Q: What is the target?

A: It is a helix-turn-helix transcriptional regulator from Micrococcales, possibly just one domain of it, and the binder is a nanobody. None of these binders has been made or tested; structures and binding effects alike are predictions.

Q: The target sequence is: MPDSSTTPRGRTGRGDAPSPIRCHLDEVLAARGMTLTELSREAGISVTNLSLLKNNHVRAIRYSTLEALCRVLDCQPGDLLTHLADGEDPA

The starting nanobody is: EVQLVESGGGVVQPGGSLRLSCVASRIIPNLDFAAWYRQTPGNQRDWLATIFPSGMISYADSVKGRFTVSRDNAKNTVYLQMNSLRPEDTALYYCRDPDRDYWGQGTLVTVSS

Computed backbone of the complex, before any changes:
């Protein structure tokens, strides 16, 4: 049950979407000692778009965006995006 | 809940070595994305190292060249090999799962001359 601070809107843009895909841009930025603003400049991606990705407000990512992020951050797509195993619901 | 258990802490002389282990419960079926932190008395937790799903590893400057992260997926375990230990490495050491934001209870490392 969500508390009052997570009231749904007409679009599901806040990481409570059905897919358990997690974005770890924050973790990779910290590992590289790079700010979001520096990444925006080097990857050619707006700070607004990077912020949406970082906060799990996107439902899609272009391959070109993913490639630029991986190139600038020297990482693999799986370092940026992970899928939580469903974990065997019937315990 | 899913759990992480750190072990391998203890008392060691300066210049000594310890290997810490972080074992994940079966609820984390594959611990391939993990981070190490430490906390000294009166301070916030300091990041030390992260091993990413690709096998990419990054270290804080304070431990580069002295600490090494490795993992053994068959044992669902991540290790922190600590060499050339100094008194300032004395801390409670934590393992973290960034996917799930789980932390272990910590294992105490004391380096005393």
């Amino acid at each position: 049950m969500p508390d009052s601070s997570t009231t749904p809107r007409g679009r599901t843009g806040r990481g409570d979407a059905p897919s358990p895909i997690r974005c770890h841009l924050d973790e990779v930025l910290a590992a590289r000692g790079m700010t979001l603003t520096e990444l925006s400049r080097e990857a050619g991606i707006s700070v607004t778009n990077l912020s949406l990705l970082k906060n799990n407000h996107v439902r899609a990512i272009r391959y070109s965006t993913l490639e630029a992020l991986c190139r600038v951050l020297d990482c693999q797509p799986g370092d940026l995006l992970t899928h939580l195993a469903d974990g065997e619901d019937p315990a | 809940e899913v759990q992480l258990v750190e072990s391998g802490g203890g008392v060691v002389q300066p210049g000594g070595s310890l290997r810490l282990s972080c074992v994940a419960s079966r609820i984390i079926p594959n611990l391939d994305f993990a981070a190490w932190y430490r906390q000294t008395p009166g301070n916030q937790r300091d990041w030390l190292a992260t091993i990413f799903p690709s096998g990419m590893i990054s270290y804080a400057d304070s431990v580069k060249g002295r600490f090494t992260v490795s993992r053994d997926n068959a044992k669902n375990t991540v290790y922190l090999q600590m060499n050339s230990l100094r008194p300032e490495d004395t801390a409670l050491y934590y393992c973290r799962d960034p996917d799930r934001d789980y932390w272990g209870q910590g294992t105490l490392v004391t380096v005393s001359s």

Where is the site?

A: It spans the target's helical residues Glu27, Val28, Ala31, Gly78 and Asp79, strand residues Arg22 and Thr82, and loop residues including His24, Gln76 and Leu84. Numbering is sequential along each chain, not by an antibody scheme. The parent is the best design so far, initially the starting nanobody.

Q: What does the first trial, F52Y in CDR2, do?

A: The modelled interaction gets much weaker. The binder's Phe52 packs against the target's Glu27, Val28, Ala31 and Asp79, while the tyrosine variant has no reliable pose. The added hydroxyl may crowd this patch or be buried without a partner.

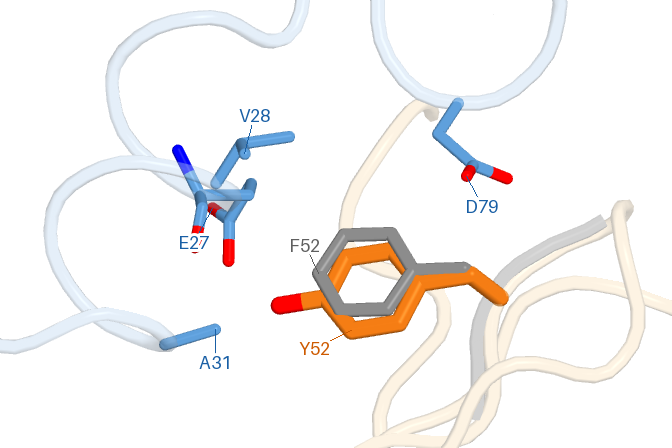
F52Y laid onto the parent's pose near Glu27, Val28, Ala31 and Asp79, with the old side chain gray, the new one orange and target residues blue. The close-ups each come from a single predicted structure, whose polar contacts are dashed; the text counts only contacts that most of the models share.

Q: And R100Y, in CDR3?

A: Predicted binding is about the same. Both side chains lie against the target's Leu84, and tyrosine adds a hydrogen bond to the backbone of target Ala85, with no evident benefit. The parent stays.

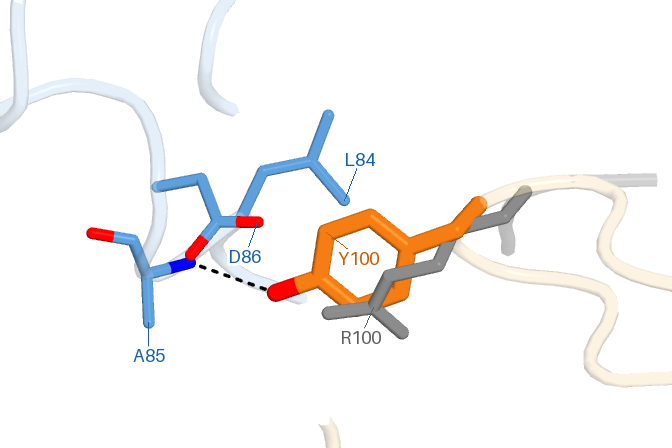
R100Y beside the target's Leu84, Ala85 and Asp86.

Q: What if R100Y comes with M56L, in CDR2?

A: This pair is predicted to bind more weakly. The binder's Met56 only grazes the target's Arg32, Asp74, Cys75 and Asp79, whereas leucine settles against Arg32. Tyr100 still meets Leu84, and the binder's Trp47 gains contact with target Ala31. Since R100Y alone is neutral, suspicion falls on M56L, though the contacts don't explain the loss.

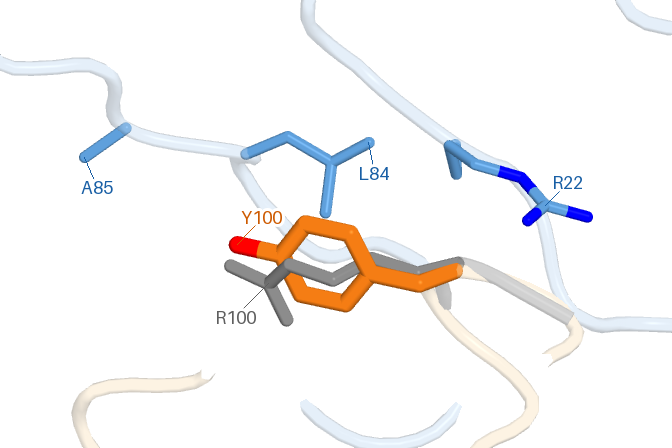
R100Y, from the paired swap, with the target's Arg22, Leu84 and Ala85.

Q: How about F33L in CDR1 together with F52L?

A: The modelled interaction weakens. In the parent, the binder's Phe33 rests on the target's His24 and Glu27, and Phe52 covers the neighboring helix surface. With leucines, the placement becomes uncertain. Flat rings may cover this surface better than branched chains, but the two swaps can't be separated.

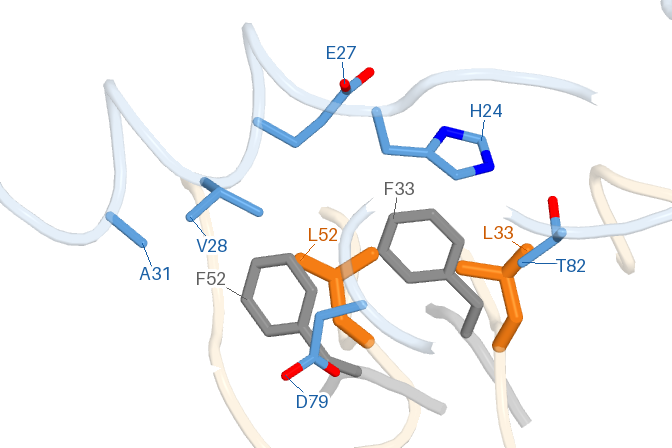
F33L and F52L with the target's His24, Glu27, Val28, Ala31, Asp79 and Thr82.

Q: What comes of pairing F52Y with D99F in CDR3?

A: Predicted binding is far weaker, and no dependable pose emerges. The binder's Asp99 hydrogen-bonds to the target's His24 and Thr82, and through its backbone to Arg22. Phenylalanine can't make those side-chain bonds, but F52Y alone is already very damaging, so this says little about position 99.

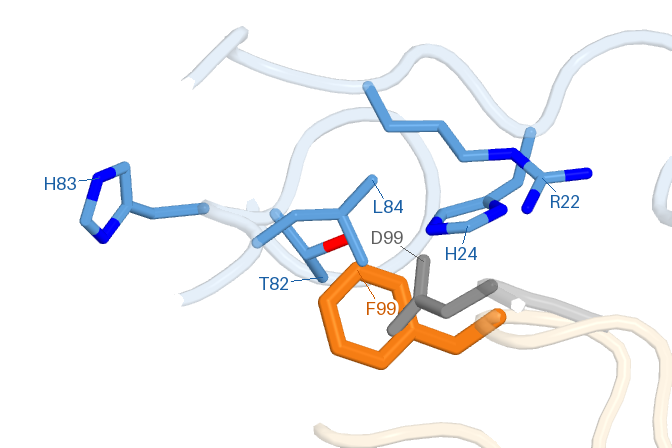
D99F with the target's Arg22, His24, Thr82, His83 and Leu84.

Q: And S58A in CDR2, combined with R100Y?

A: This design is predicted to bind more tightly and becomes the parent, carrying both swaps forward. The binder's Ser58 touches target Ala31 and hydrogen-bonds to its backbone; alanine keeps only the packing. Trp47 also reaches Ala31, and Tyr100 stays on Leu84. R100Y's neutrality alone points toward S58A or the combination. Perhaps a methyl group suits the nonpolar Ala31 better than a hydroxyl, which must shed water to bond.

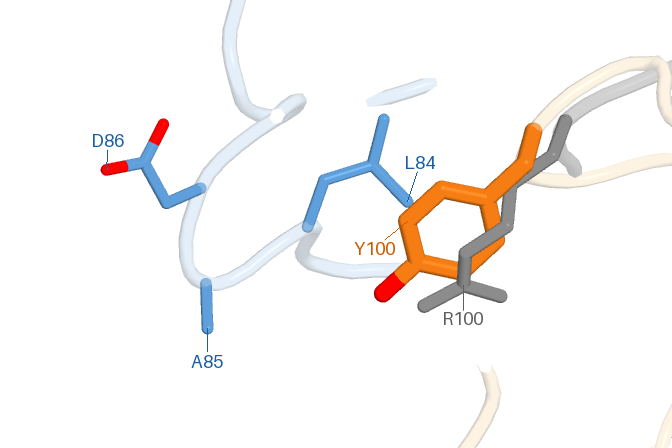
R100Y, here combined with S58A, near the target's Leu84, Ala85 and Asp86.

Q: What about the adjacent CDR2 swaps P53Y and S54K?

A: The modelled interaction becomes much weaker. The binder's Pro53 brushes the target's Gly78, Asp79 and Thr82. Ser54 packs against Gln76 and hydrogen-bonds to Asp79 through both backbone and side chain. The variant can't be placed reliably. Lysine might seem a natural partner for Asp79, but extra bulk or loss of the proline may disturb this close-fitting turn.

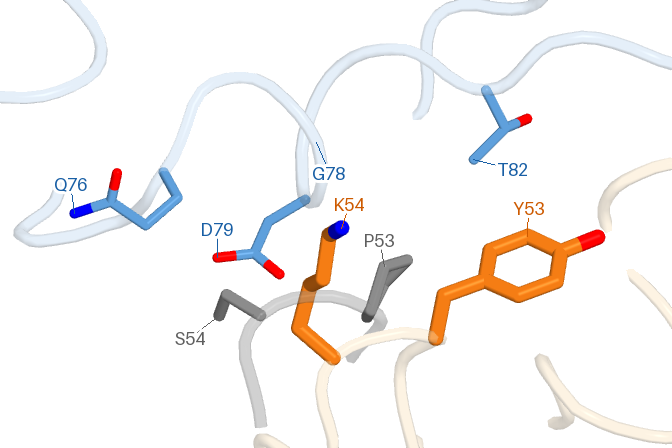
P53Y and S54K with the target's Gln76, Gly78, Asp79 and Thr82.

Q: How does D99Y fare?

A: It is predicted to bind far more weakly. Tyrosine still lies against the target's Thr82, but Asp99's hydrogen bonds to Arg22, His24 and Thr82 vanish, along with its Leu84 contact. The binder's Pro98 also leaves target Glu27. The ring is probably too large for this spot.

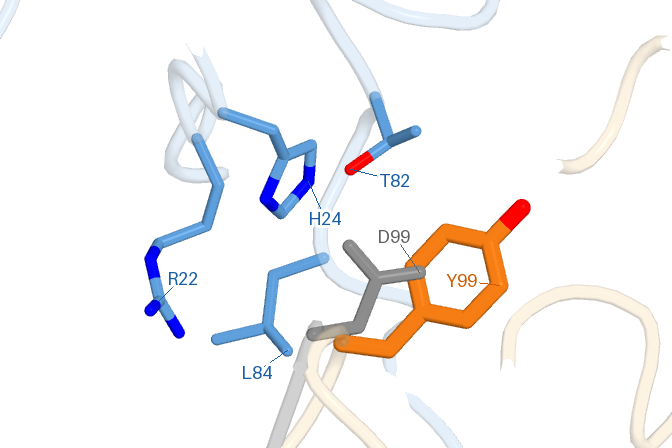
D99Y with the target's Arg22, His24, Thr82 and Leu84.

Q: What does F52G do?

A: Modelled binding drops sharply, and the pose is uncertain. Glycine removes the ring that covers the target's Glu27, Val28, Ala31 and Asp79. Together with the tyrosine result, this suggests a patch that needs filling but tolerates no added hydroxyl.

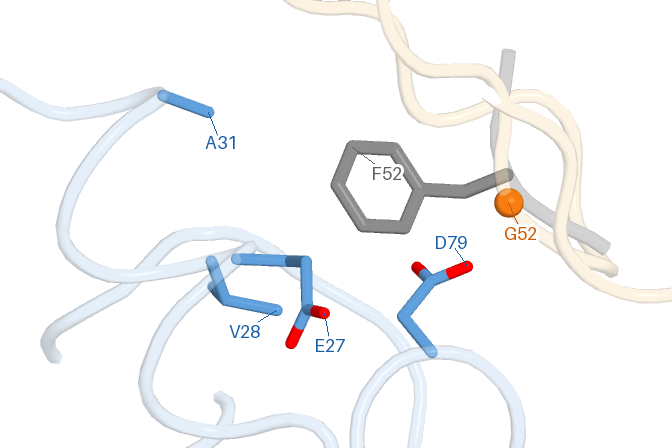
F52G with the target's Glu27, Val28, Ala31 and Asp79.

Q: And N30S in CDR1, with A58S?

A: The pair is predicted to bind more weakly. The binder's residue 30 has no lasting target contact either way. Ser58 regains its hydrogen bond to the backbone of target Ala31, yet the design loses ground. That fits a preference for alanine, although N30S could contribute indirectly.

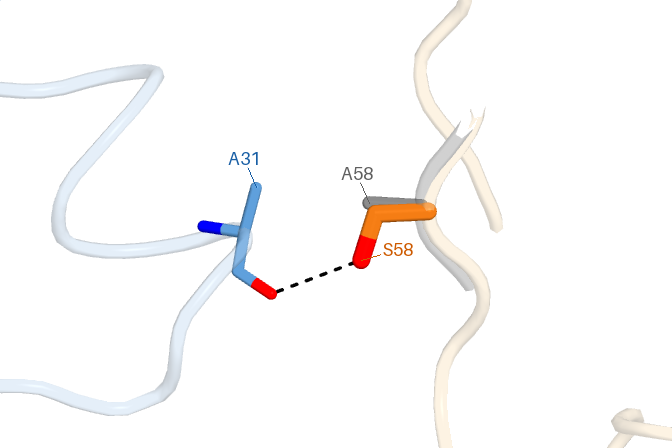
A58S beside the target's Ala31.

Q: What happens with P29S, also in CDR1?

A: The modelled interaction is essentially unchanged, so the parent stays. Neither proline nor serine holds a steady contact with the target. Elsewhere, the binder's Phe33 picks up target Thr82 and Tyr100 picks up target Glu88, to no apparent advantage.

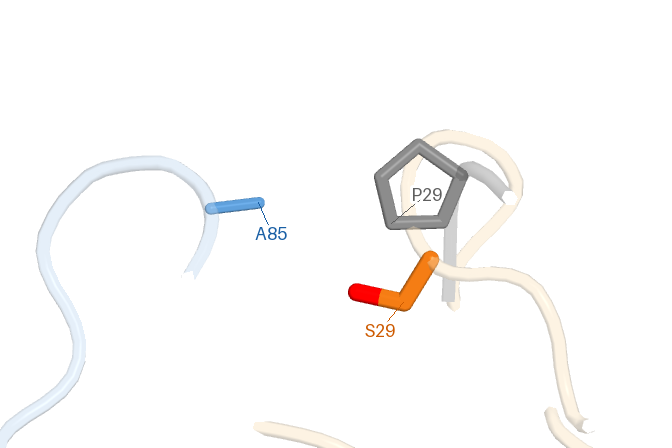
P29S, shown with the target's Ala85.

Q: How about F33T?

A: Predicted binding becomes much weaker. The binder's Phe33 lies across the target's His24 and Glu27, and with threonine there is no trustworthy pose. A short, polar side chain probably leaves that surface uncovered.

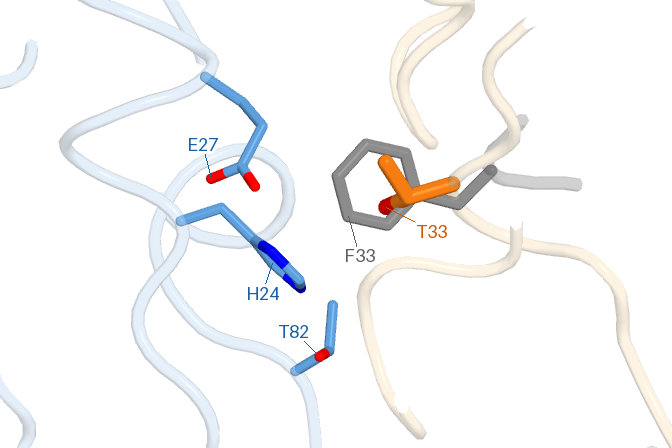
F33T with the target's His24, Glu27 and Thr82.

Q: And F33Y?

A: The modelled interaction gets weaker, though less severely than with threonine. Tyrosine keeps the packing on the target's His24 and Glu27, so the contacts alone don't explain the decline. Its hydroxyl gains no hydrogen bond to the target and may be costly to bury.

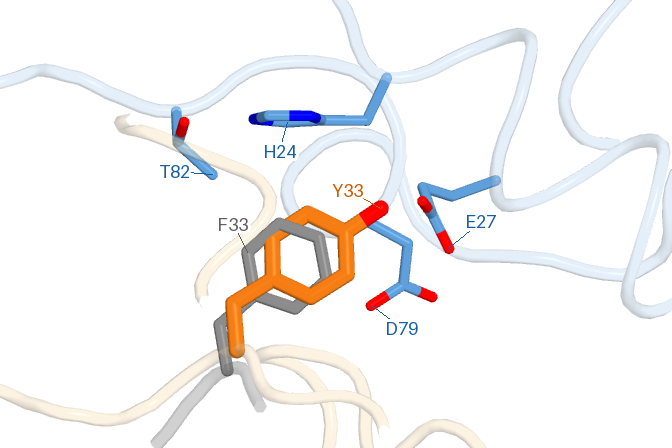
F33Y with the target's His24, Glu27, Asp79 and Thr82.

Q: What does D99T do?

A: The variant is predicted to bind more tightly and becomes the parent. Threonine keeps the hydrogen bond to the target's Thr82 and the packing on Thr82 and Leu84, while giving up the bonds to Arg22 and His24. The binder's Phe33 gains Thr82, Trp47 leaves Ala31, and Pro98 leaves Glu27. A compact, neutral side chain may be easier to bury near this acidic surface than aspartate, while fitting where tyrosine does not.

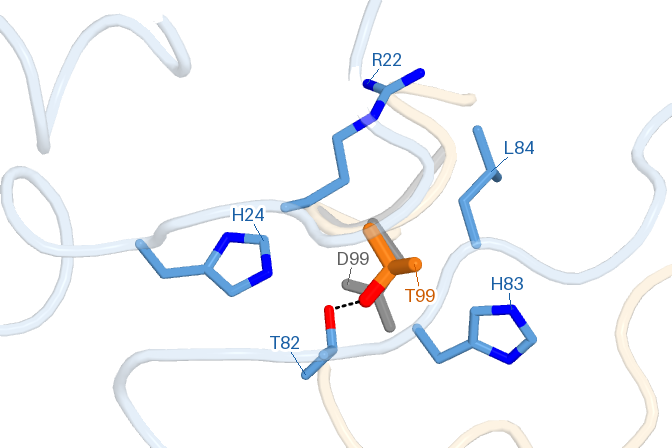
D99T with the target's Arg22, His24, Thr82, His83 and Leu84.

Q: What about S54H with Y100P?

A: The modelled interaction gets far weaker, leaving no credible pose. Histidine replaces the small serine bonded to the target's Asp79, and proline replaces the tyrosine resting on Leu84 while constraining the CDR3 backbone. Either swap could be responsible.

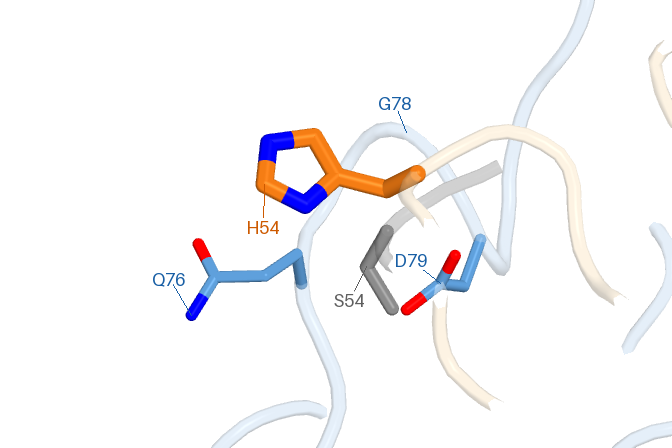
S54H with the target's Gln76, Gly78 and Asp79.

Q: And M56N?

A: It is predicted to bind much more weakly. Methionine's light contacts with the target's Arg32, Asp74, Cys75 and Asp79 shrink to asparagine's glancing ones with Asp74 and Asp79. Such a small contact change hardly explains the loss. Since the leucine variant also suffers, methionine's length and flexibility may matter.

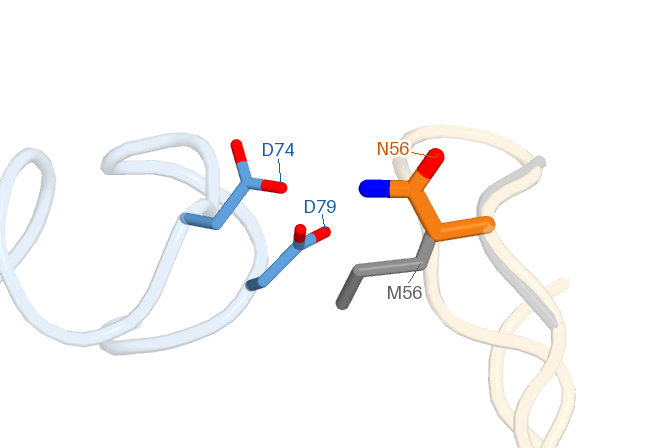
M56N near the target's Asp74 and Asp79, with the old binder laid onto the new pose.

Q: Which design is best overall?

A: The one carrying S58A, D99T and R100Y. It is predicted to bind much more tightly than the starting nanobody, with a confidently modelled interface.

Its sequence is: EVQLVESGGGVVQPGGSLRLSCVASRIIPNLDFAAWYRQTPGNQRDWLATIFPSGMIAYADSVKGRFTVSRDNAKNTVYLQMNSLRPEDTALYYCRDPTYDYWGQGTLVTVSS

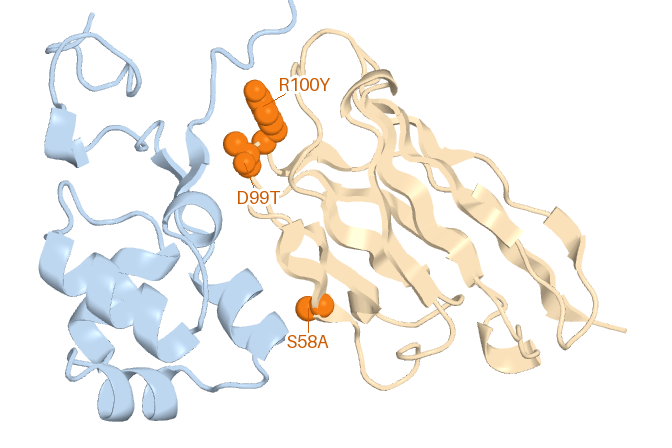
The whole final complex, with the target pale blue, the binder pale orange and side chains that differ from the start as orange spheres.

Q: What does this target want from a binder?

A: The predictions favor phenylalanine at binder positions 33 and 52, covering the target's His24, Thr82 and the helix face from Glu27 to Ala31. In CDR2 they favor keeping Pro53 and Ser54 against Gly78 and Asp79, methionine at 56, and probably alanine at 58 against Ala31. In CDR3, the small, neutral Thr99 suits the target's Thr82, and either tyrosine or arginine at 100 can rest on Leu84. The binder's Arg96 forms a salt bridge with Glu27, and its Glu1 lies near the like-charged Asp89, but no trial probes either.

The predictions argue against shrinking or hydroxylating either phenylalanine, putting a large ring at 99, or shortening Met56. Bulk at 53 and 54 and proline at 100 also look risky, though these appear only in paired swaps. Here, close fit appears to matter more than extra hydrogen bonds.